# Designing a minibinder against an Amycolatopsis anti-sigma factor antagonist

The target is an anti-sigma factor antagonist from Amycolatopsis.

Target sequence: MTTDEGATRSATASVVRTEASGDSGRVLLLGEIDHGAVDQLDQAVEKLLGSGVIHLVLDFEGLNFFDSACISALIRAKTSAEEQGGTVKLANVDRYARRILDITGLLGSFTIEGEESPSARA

Starting binder sequence: NDESLKRNLRIIFQLIEELLEKGEDAYEIYKEIKNIVNEIIERLADELAEEEEDDEEDREILLKIIRFLVSLQEYLDEIVENQ

Predicted complex (target, then binder):
């Protein structure tokens, strides 16, 4: 249960659920996200960014499968948040998701919660 | 295996960027991407056939990657059809 009363539950057959607190938001990815469902992810991100959230965490815990349309949506989310001065992190990336991110060359492009790379100048 | 897969997919992403930029010459780039994706799928299918049955988690992940690549072909078809 969140302490932020802004959290809402999406309609049936939803692939996303969102939580927000201040300028930070969490997008819970659910079930399977493919080209037929990816608009829900895009819309959730747009709504969060439009509400003043600029720091997003995309949470893979409930995600069982995703395809290349979802990869494009992850990139769009990152670009949109960064255009507003914010960030995107990934959370709970399992073996499948990690392997897909690795083979698509995106593993180094995203910060994964709890796996921060020391490559940036600190 | 993983290094060859990463190299091929990097080429595919570069070609996809060219596909989106070129517009009217998209068909040739699309054909090249599909050929590379088909080759990767064939290699992964061969790897799946060689996997031991007692490695169920590894087999499931491999099947999901193949499913991912099949969906990539559908995405490429959509890009070309929206030209």
């Amino acid at each position: 249960m969140t302490t932020d009363e802004g959290a809402t539950r999406s309609a049936t057959a939803s692939v996303v659920r969102t939580e927000a607190s201040g300028d930070s938001g969490r997008v819970l990815l659910l079930g399977e996200i493919d080209h037929g469902a990816v608009d829900q992810l895009d819309q959730a991100v747009e709504k969060l960014l439009g509400s003043g959230v600029i720091h997003l965490v995309l949470d893979f815990e409930g995600l069982n499968f995703f395809d290349s349309a979802c990869i494009s949506a992850l990139i769009r989310a990152k670009t949109s948040a960064e255009e507003q001065g914010g960030t995107v992190k990934l959370a709970n990336v399992d073996r499948y998701a990690r392997r897909i991110l690795d083979i698509t060359g995106l593993l180094g492009s995203f910060t994964i919660e709890g796996e921060e790379s020391p490559s940036a100048r600190a | 295996n993983d290094e060859s897969l990463k190299r091929n997919l990097r080429i595919i992403f570069q070609l996809i960027e060219e596909l989106l930029e070129k517009g009217e010459d998209a068909y040739e780039i699309y054909k090249e991407i599909k050929n590379i994706v088909n080759e990767i799928i064939e290699r992964l299918a061969d790897e799946l056939a060689e996997e031991e049955e007692d490695d169920e988690e590894d087999r499931e992940i491999l099947l999901k990657i193949i499913r991912f690549l099949v969906s990539l072909q559908e995405y490429l078809d959509e890009i070309v059809e929206n030209q």

All structures and binding effects here are computed estimates that only experiments could confirm.

## Binder residues along the target helix from Arg95 to Thr104

The first variant combines Lys6Arg, Leu62Ala and Leu76Ala. Lys6, in binder helix 1, lies against target Asp102 and Ile103 and forms a salt bridge with the aspartate; neither leucine makes lasting target contact. The variant ranks far better and becomes the working design. Arg6 keeps the salt bridge and adds a hydrogen bond to the Asp102 backbone, while binder Ser71 loses one to target Asp67. Arginine's extra hydrogen-bond donors may help, but the alanines could also contribute.

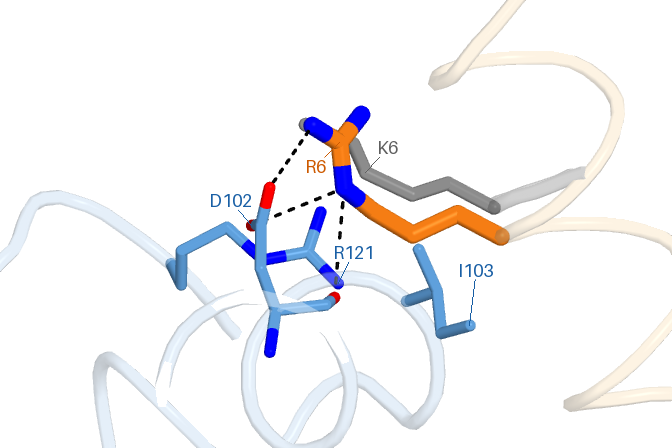
Lys6Arg, with the old side chain in gray, the new one in orange, and target Asp102, Ile103 and Arg121 in blue. Each close-up shows one of several predicted models, with close polar atoms joined by dashes; the text follows the consensus of the predictions, so the two can differ.

Ile61Phe changes a helix 3 residue resting on target Arg95 and Tyr96. The modelled interface deteriorates sharply, so Ile61 stays. Phenylalanine trades Arg95 for target Arg99, suggesting that its rigid ring fits this site less well.

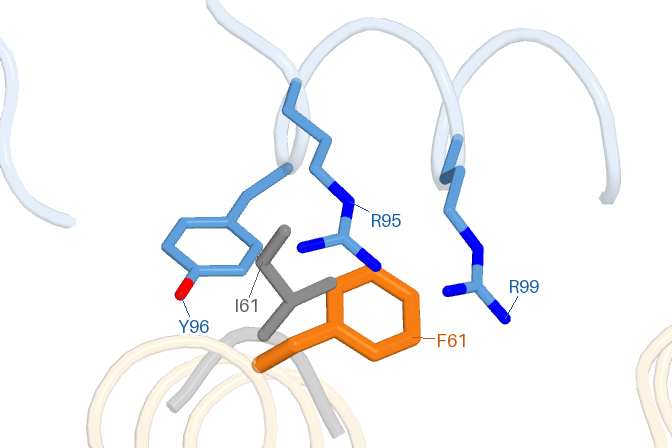
Ile61Phe beside target Arg95, Tyr96 and Arg99.

One turn along, Ile65Val trims a side chain touching target Tyr96 and Arg99. It is predicted to improve binding and is kept. Val65 only grazes those residues and target Ile100 and Ile103, while binder Ile61 gains contact with Arg99. Less bulk may let the helix settle more comfortably.

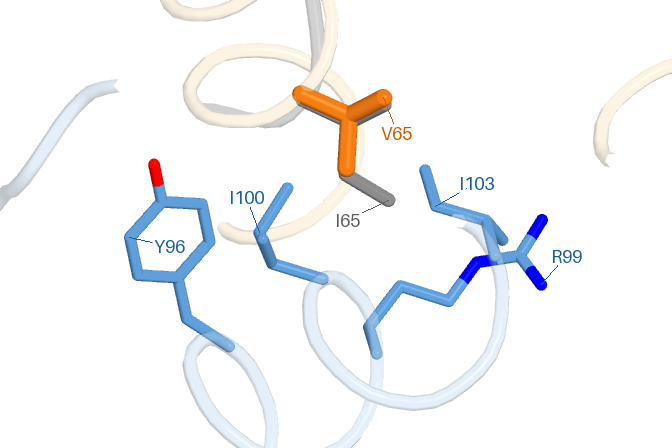
Ile65Val among target Tyr96, Arg99, Ile100 and Ile103.

Leu44Val and Asp46Arg, at helix 2 positions without stable target contacts, accompany Glu57Asp. Binder Glu57 lies along target Arg95 in a salt bridge. This variant ranks worse and is dropped. The shorter Asp57 scarcely reaches Arg95, but that loss cannot be separated from the helix 2 mutations, including a valine less suited to helices than leucine.

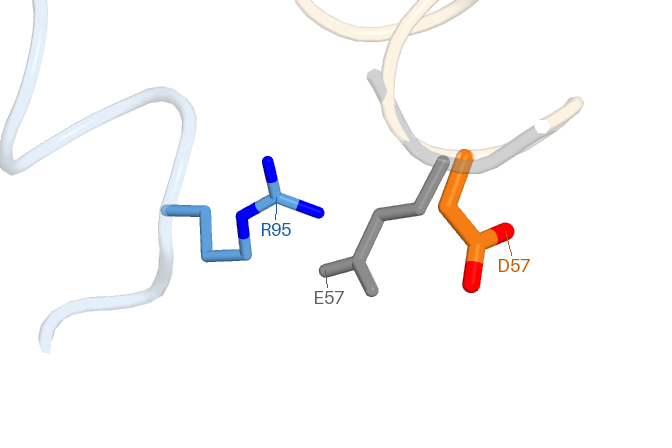
Glu57Asp opposite target Arg95.

Next come Leu9Val and Ile61Thr. Binder Leu9 contacts target Ile103, and Ile61 spans target Arg95, Tyr96 and Arg99. The result is a better predicted binder, and both mutations carry forward. Val9 adds target Thr104, Thr61 retains Arg95 and Tyr96, and binder Val65 sits more fully against Tyr96 and Arg99. Smaller branched side chains may allow a closer fit, though neither mutation is tested alone.

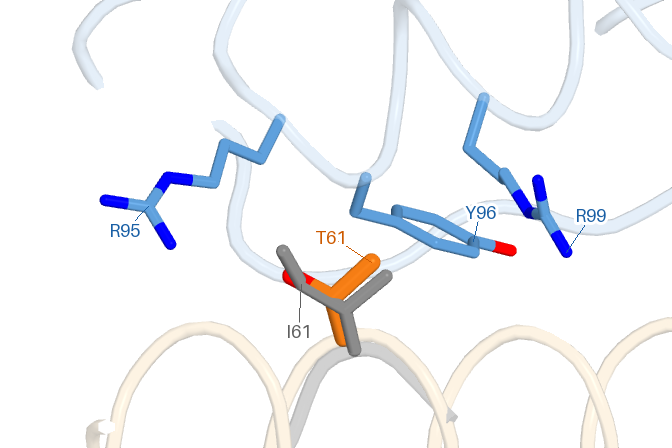
Ile61Thr with target Arg95, Tyr96 and Arg99.

Glu57Asp returns, now with Glu21Ala and Ile40Ala. Of the old residues, only Glu57 engages the target, through its salt bridge and packing with Arg95. The modelled interface improves, and all three join the working design. Asp57 again just brushes Arg95; binder Asp2 gains contact with target Ile103, and Arg6 loses its packing against target Asp102. The salt bridge from position 57 appears dispensable, and the accompanying mutations or changed background probably account for the differing outcomes.

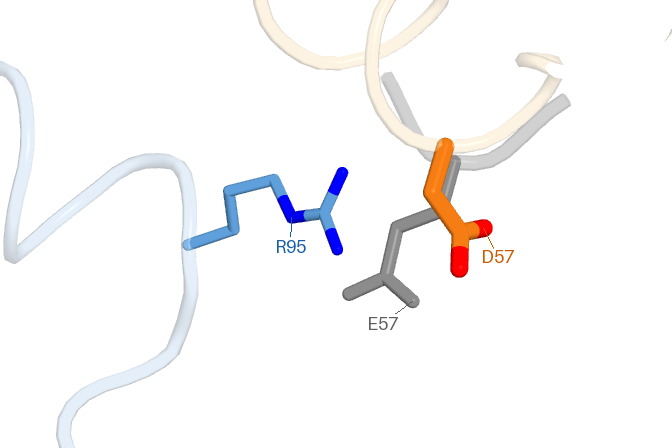
Glu57Asp near target Arg95.

Arg6His and Thr61Arg alter both contacting helices: Arg6 meets target Asp102 and Ile103, while Thr61 now touches target Arg95, Tyr96 and Arg99. The pair ranks far worse and is discarded. No reliable binding arrangement emerges. Plausibly, a mostly neutral histidine weakens the pairing with Asp102, while Arg61 brings positive charge beside the target's arginines.

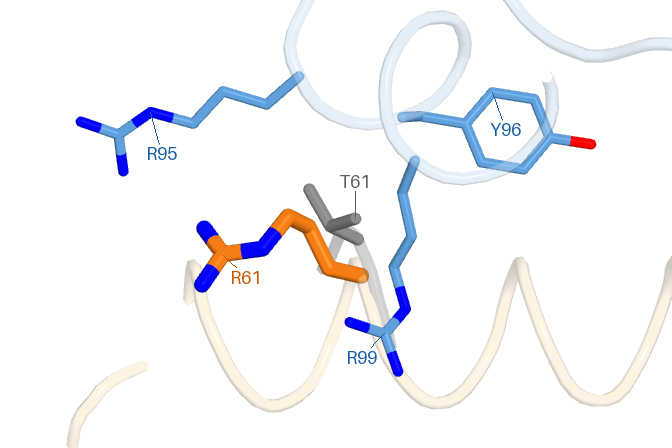
Thr61Arg alongside target Arg95, Tyr96 and Arg99.

## The binder's periphery and the patch around target Ile103

Val80Tyr replaces a residue near the end of helix 3 that has no persistent target contact. Predicted binding is essentially unchanged, and Val80 remains. The tyrosine also stays clear of the target, which probably explains the result, although binder Arg6 regains packing against target Asp102.

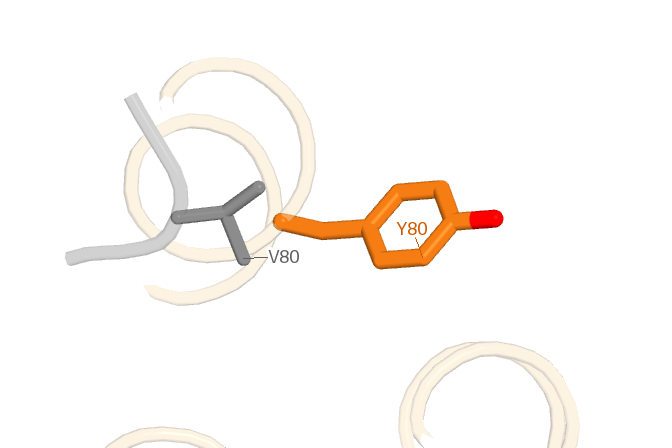
Val80Tyr, with no target residue near enough to show.

Another variant carries Leu5Ile, Ile11Arg and Ser71Ala. Binder Leu5 rests on target Ile103, Ile11 has no regular partner on the target, and Ser71 skims target Asp67 and Ser68. The combination is expected to hurt considerably and is not kept. Ile5 retains Ile103 and Ala71 meets target Phe65, but binder Asp2, Thr61 and Phe68 lose target Ile103, Tyr96 and Thr104, respectively. Such scattered losses suggest a shift in how the binder sits.

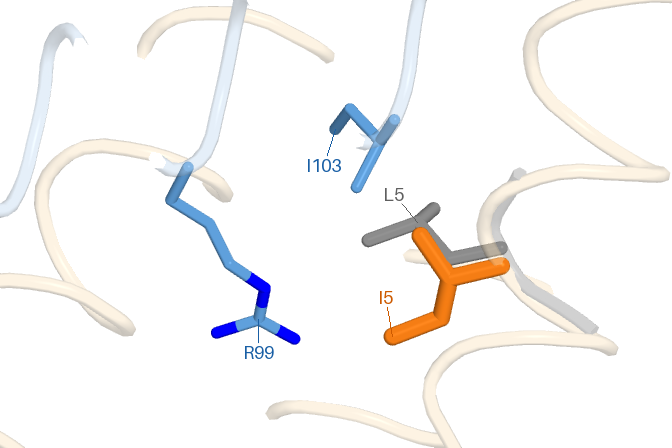
Leu5Ile next to target Arg99 and Ile103.

Leu5Tyr changes the same neighbor of target Ile103, together with Glu78Gln outside the contact surface. This is a much poorer predicted binder, and neither mutation is adopted. Tyr5 still touches Ile103 and binder Phe68 gains target Tyr96, but binder Asp2 loses both Ile103 and its salt bridge to target Arg99. The larger ring may displace the binder's N-terminus.

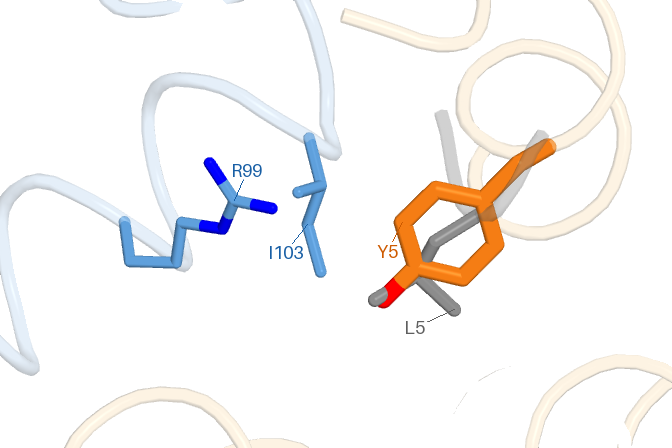
Leu5Tyr facing target Arg99 and Ile103.

## Binder position 68 and the N-terminal contacts

Asp57Glu, Phe68Asp and Leu72Val all fall in helix 3. Binder Phe68 nestles among target Asp67, Ser68, Ile71, Ile100 and Thr104, whereas Asp57 and Leu72 only graze target Arg95 and Ser68, respectively. The variant ranks far worse and is set aside. Its placement on the target is uncertain. A likely cause is exchanging a large nonpolar ring for a negative charge beside Asp67.

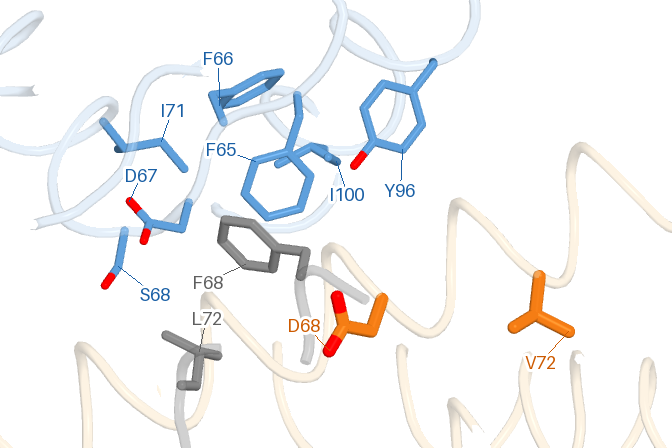
Phe68Asp and Leu72Val, with target residues including Asp67, Ser68, Ile71 and Ile100.

Phe68Met changes that same ring, this time with Asp2Leu. Binder Asp2 pairs with target Arg99, touches Ile103 and lies near the like-charged Asp102. The mutations are predicted to impair binding severely, so the working design stands. No dependable complex is obtained. Flexible methionine may be an inadequate substitute for the ring, but leucine also cannot form the Arg99 salt bridge.

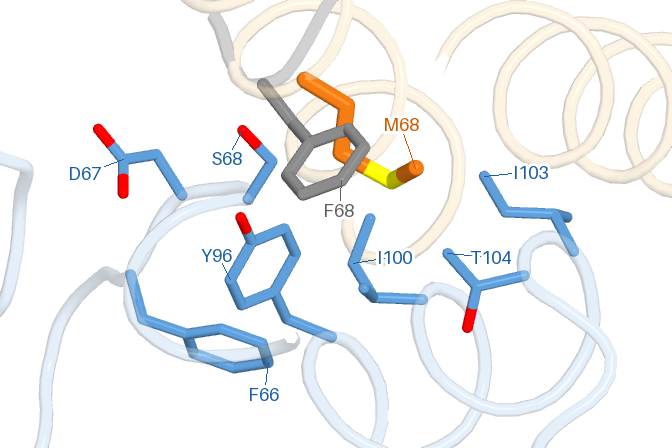
Phe68Met, overlaid on the working design's pose, near target residues including Asp67, Ser68, Ile100 and Thr104.

Leu5Ile now appears alone, at the contact with target Ile103. It ranks worse, and leucine stays. Ile5 touches the same residue, so the contacts offer no explanation; branching nearer the backbone may suit this helix less well.

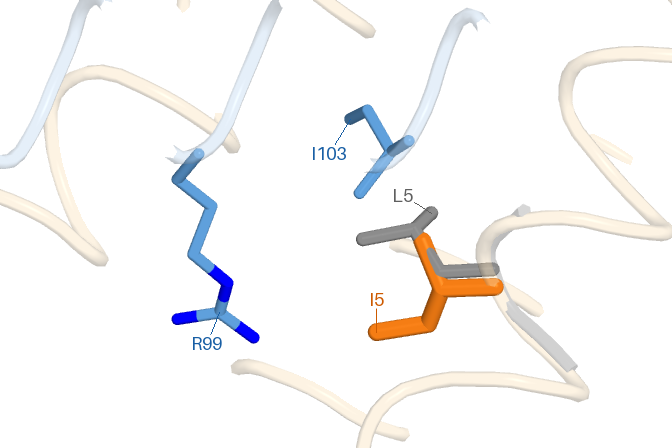
Leu5Ile with target Arg99 and Ile103.

Asp2Arg, Arg6Gln and Phe13Leu come together. Binder Asp2 and Arg6 form salt bridges to target Arg99 and Asp102, respectively, and Phe13 covers target Ser68 and Thr104. The modelled interface deteriorates greatly, and the variant is dropped. Arg2 pairs with Asp102 instead of Arg99, Gln6 touches only target Ile103, and Leu13 keeps only Thr104. The new charge pair apparently cannot offset the losses.

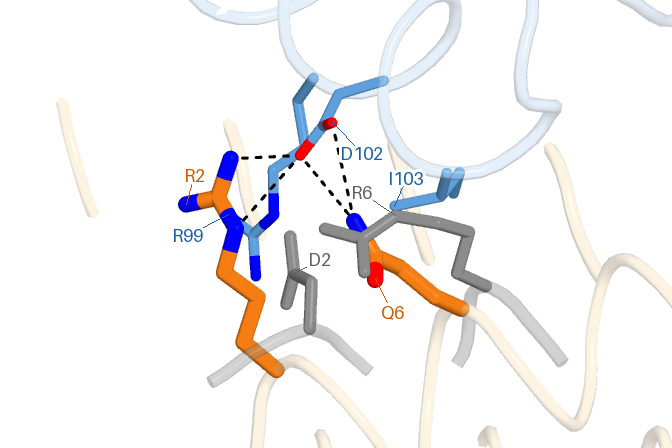
Arg6Gln and Asp2Arg around target Arg99, Asp102 and Ile103.

Phe68His, Leu72Ile and Glu78Pro replace, respectively, the ring lying against target Ile71, Ile100 and their neighbors, a light contact with target Ser68, and a residue off the interface. Ranking far worse, this variant is also left behind. It cannot be placed reliably on the target. Histidine may be too polar for the site, and proline may disrupt helix 3.

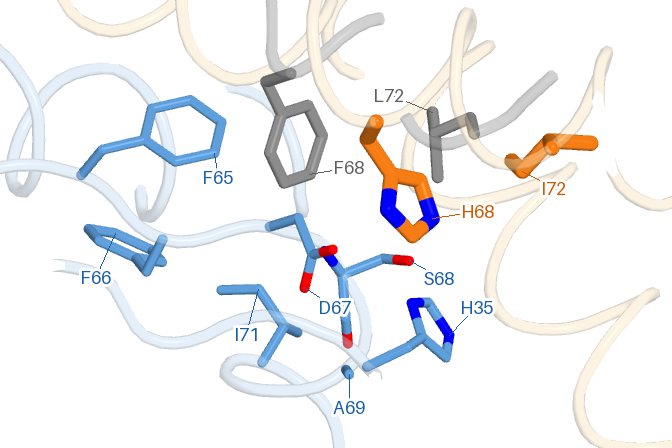
Phe68His and Leu72Ile, superimposed on the working design's pose, with target residues including His35, Asp67, Ser68 and Ile71.

## Binder residues facing target Tyr96, Arg99 and Asp102

Arg6Lys is combined with Val65Phe and Tyr75Glu. Binder Arg6 engages target Asp102 and Ile103, Val65 sits against target Tyr96 and Arg99, and Tyr75 brushes target His35. Predicted binding is much poorer, and none is retained. Lys6 preserves the salt bridge and Glu75 hydrogen-bonds to target Ser68, but Phe65 shifts to target Ile100 and Ile103, while binder Asp2 and Leu5 lose Ile103. The ring may crowd them out.

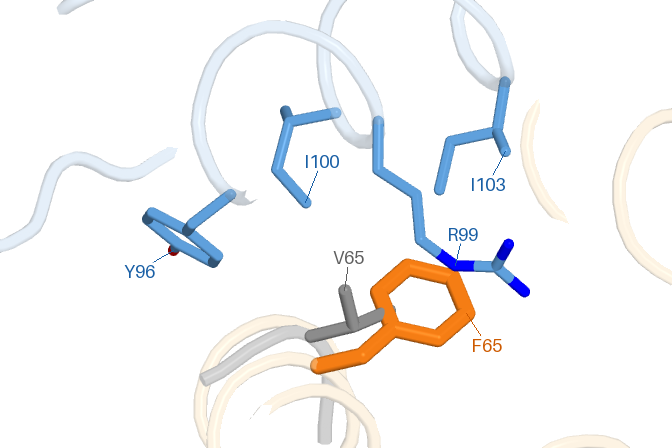
Val65Phe amid target Tyr96, Arg99, Ile100 and Ile103.

Arg6Glu reverses the charge paired with target Asp102, while Asp57Met replaces a marginal contact with target Arg95. Together they are expected to hurt substantially, and both are discarded. Met57 lies along Arg95, but Glu6 puts negative charge beside Asp102, and binder Asp2 and Phe68 lose target Ile103 and Thr104, respectively. Repulsion probably outweighs the added packing.

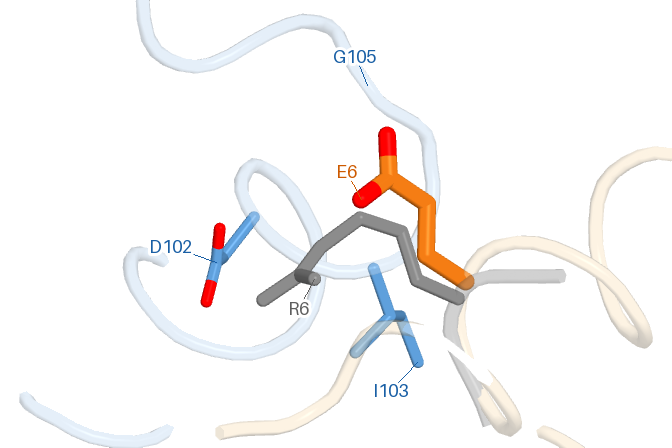
Arg6Glu by target Asp102, Ile103 and Gly105.

Ala62Leu and Val65Ile restore two starting residues. Binder Ala62 just reaches target Arg99, while Val65 contacts target Tyr96 and Arg99. The variant ranks far worse, leaving the working design unchanged. Leu62 still only skims Arg99, Ile65 adds target Ile100, and binder Asp2 loses target Ile103. Consistent with Ile65Val alone, extra bulk here seems to hinder the fit even when it adds a contact.

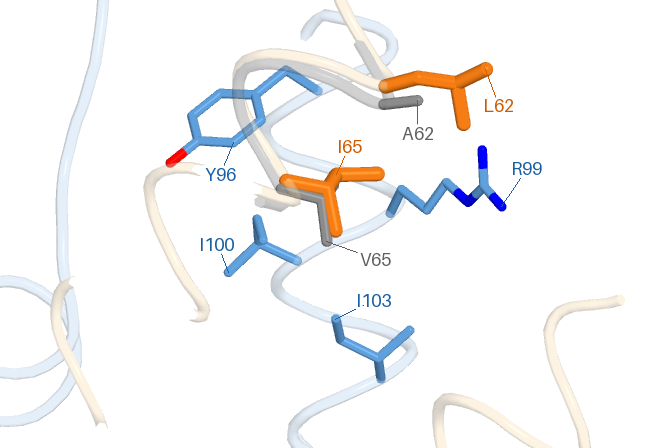
Val65Ile and Ala62Leu beside target Tyr96, Arg99, Ile100 and Ile103.

## The whole interface

The best design carries Lys6Arg, Leu9Val, Glu21Ala, Ile40Ala, Glu57Asp, Ile61Thr, Leu62Ala, Ile65Val and Leu76Ala. It ranks far better than the starting binder, and its interface is predicted with confidence.

Final binder sequence: NDESLRRNVRIIFQLIEELLAKGEDAYEIYKEIKNIVNEAIERLADELAEEEEDDEDDRETALKVIRFLVSLQEYADEIVENQ

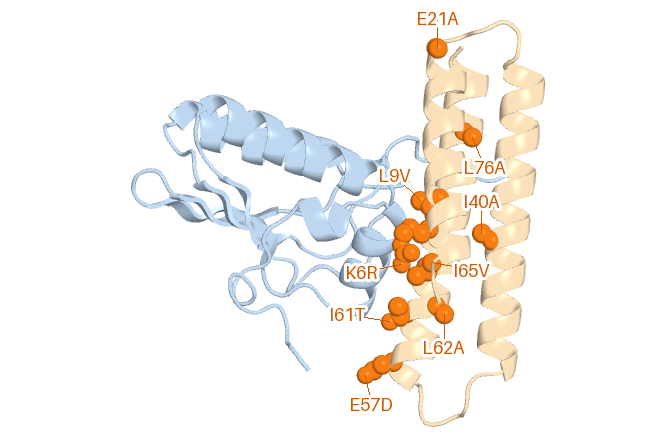
The final complex, with the target in pale blue, the binder in pale orange, and side chains that differ from the start as orange spheres.

Along binder helix 1, the predictions favor nonpolar cover for target Ile103 and Thr104, supplied by Leu5, Val9 and Phe13, with leucine preferred to isoleucine at position 5. Complementary charges border this patch: binder Asp2 meets target Arg99, and binder Arg6 meets target Asp102.

Along helix 3, they favor compact residues at 61, 62 and 65, facing target Tyr96 and Arg99, and phenylalanine at 68, reaching target Ile71 and Ile100. Every variant replacing that ring lacks a reliable modelled complex, although each also carries other mutations. Binder Asp58 and Arg67 form salt bridges with target Arg95 and Glu32, and binder Lys64 hydrogen-bonds to the backbone of target Asn64, but alternatives at these positions are untested.

The predictions argue against a bulky ring at 61. On the less direct evidence of combined mutations, they also disfavor rings at 5 or 65, arginine at 61, and giving up the negative charge at 2, the positive charge at 6 or the phenylalanine at 68.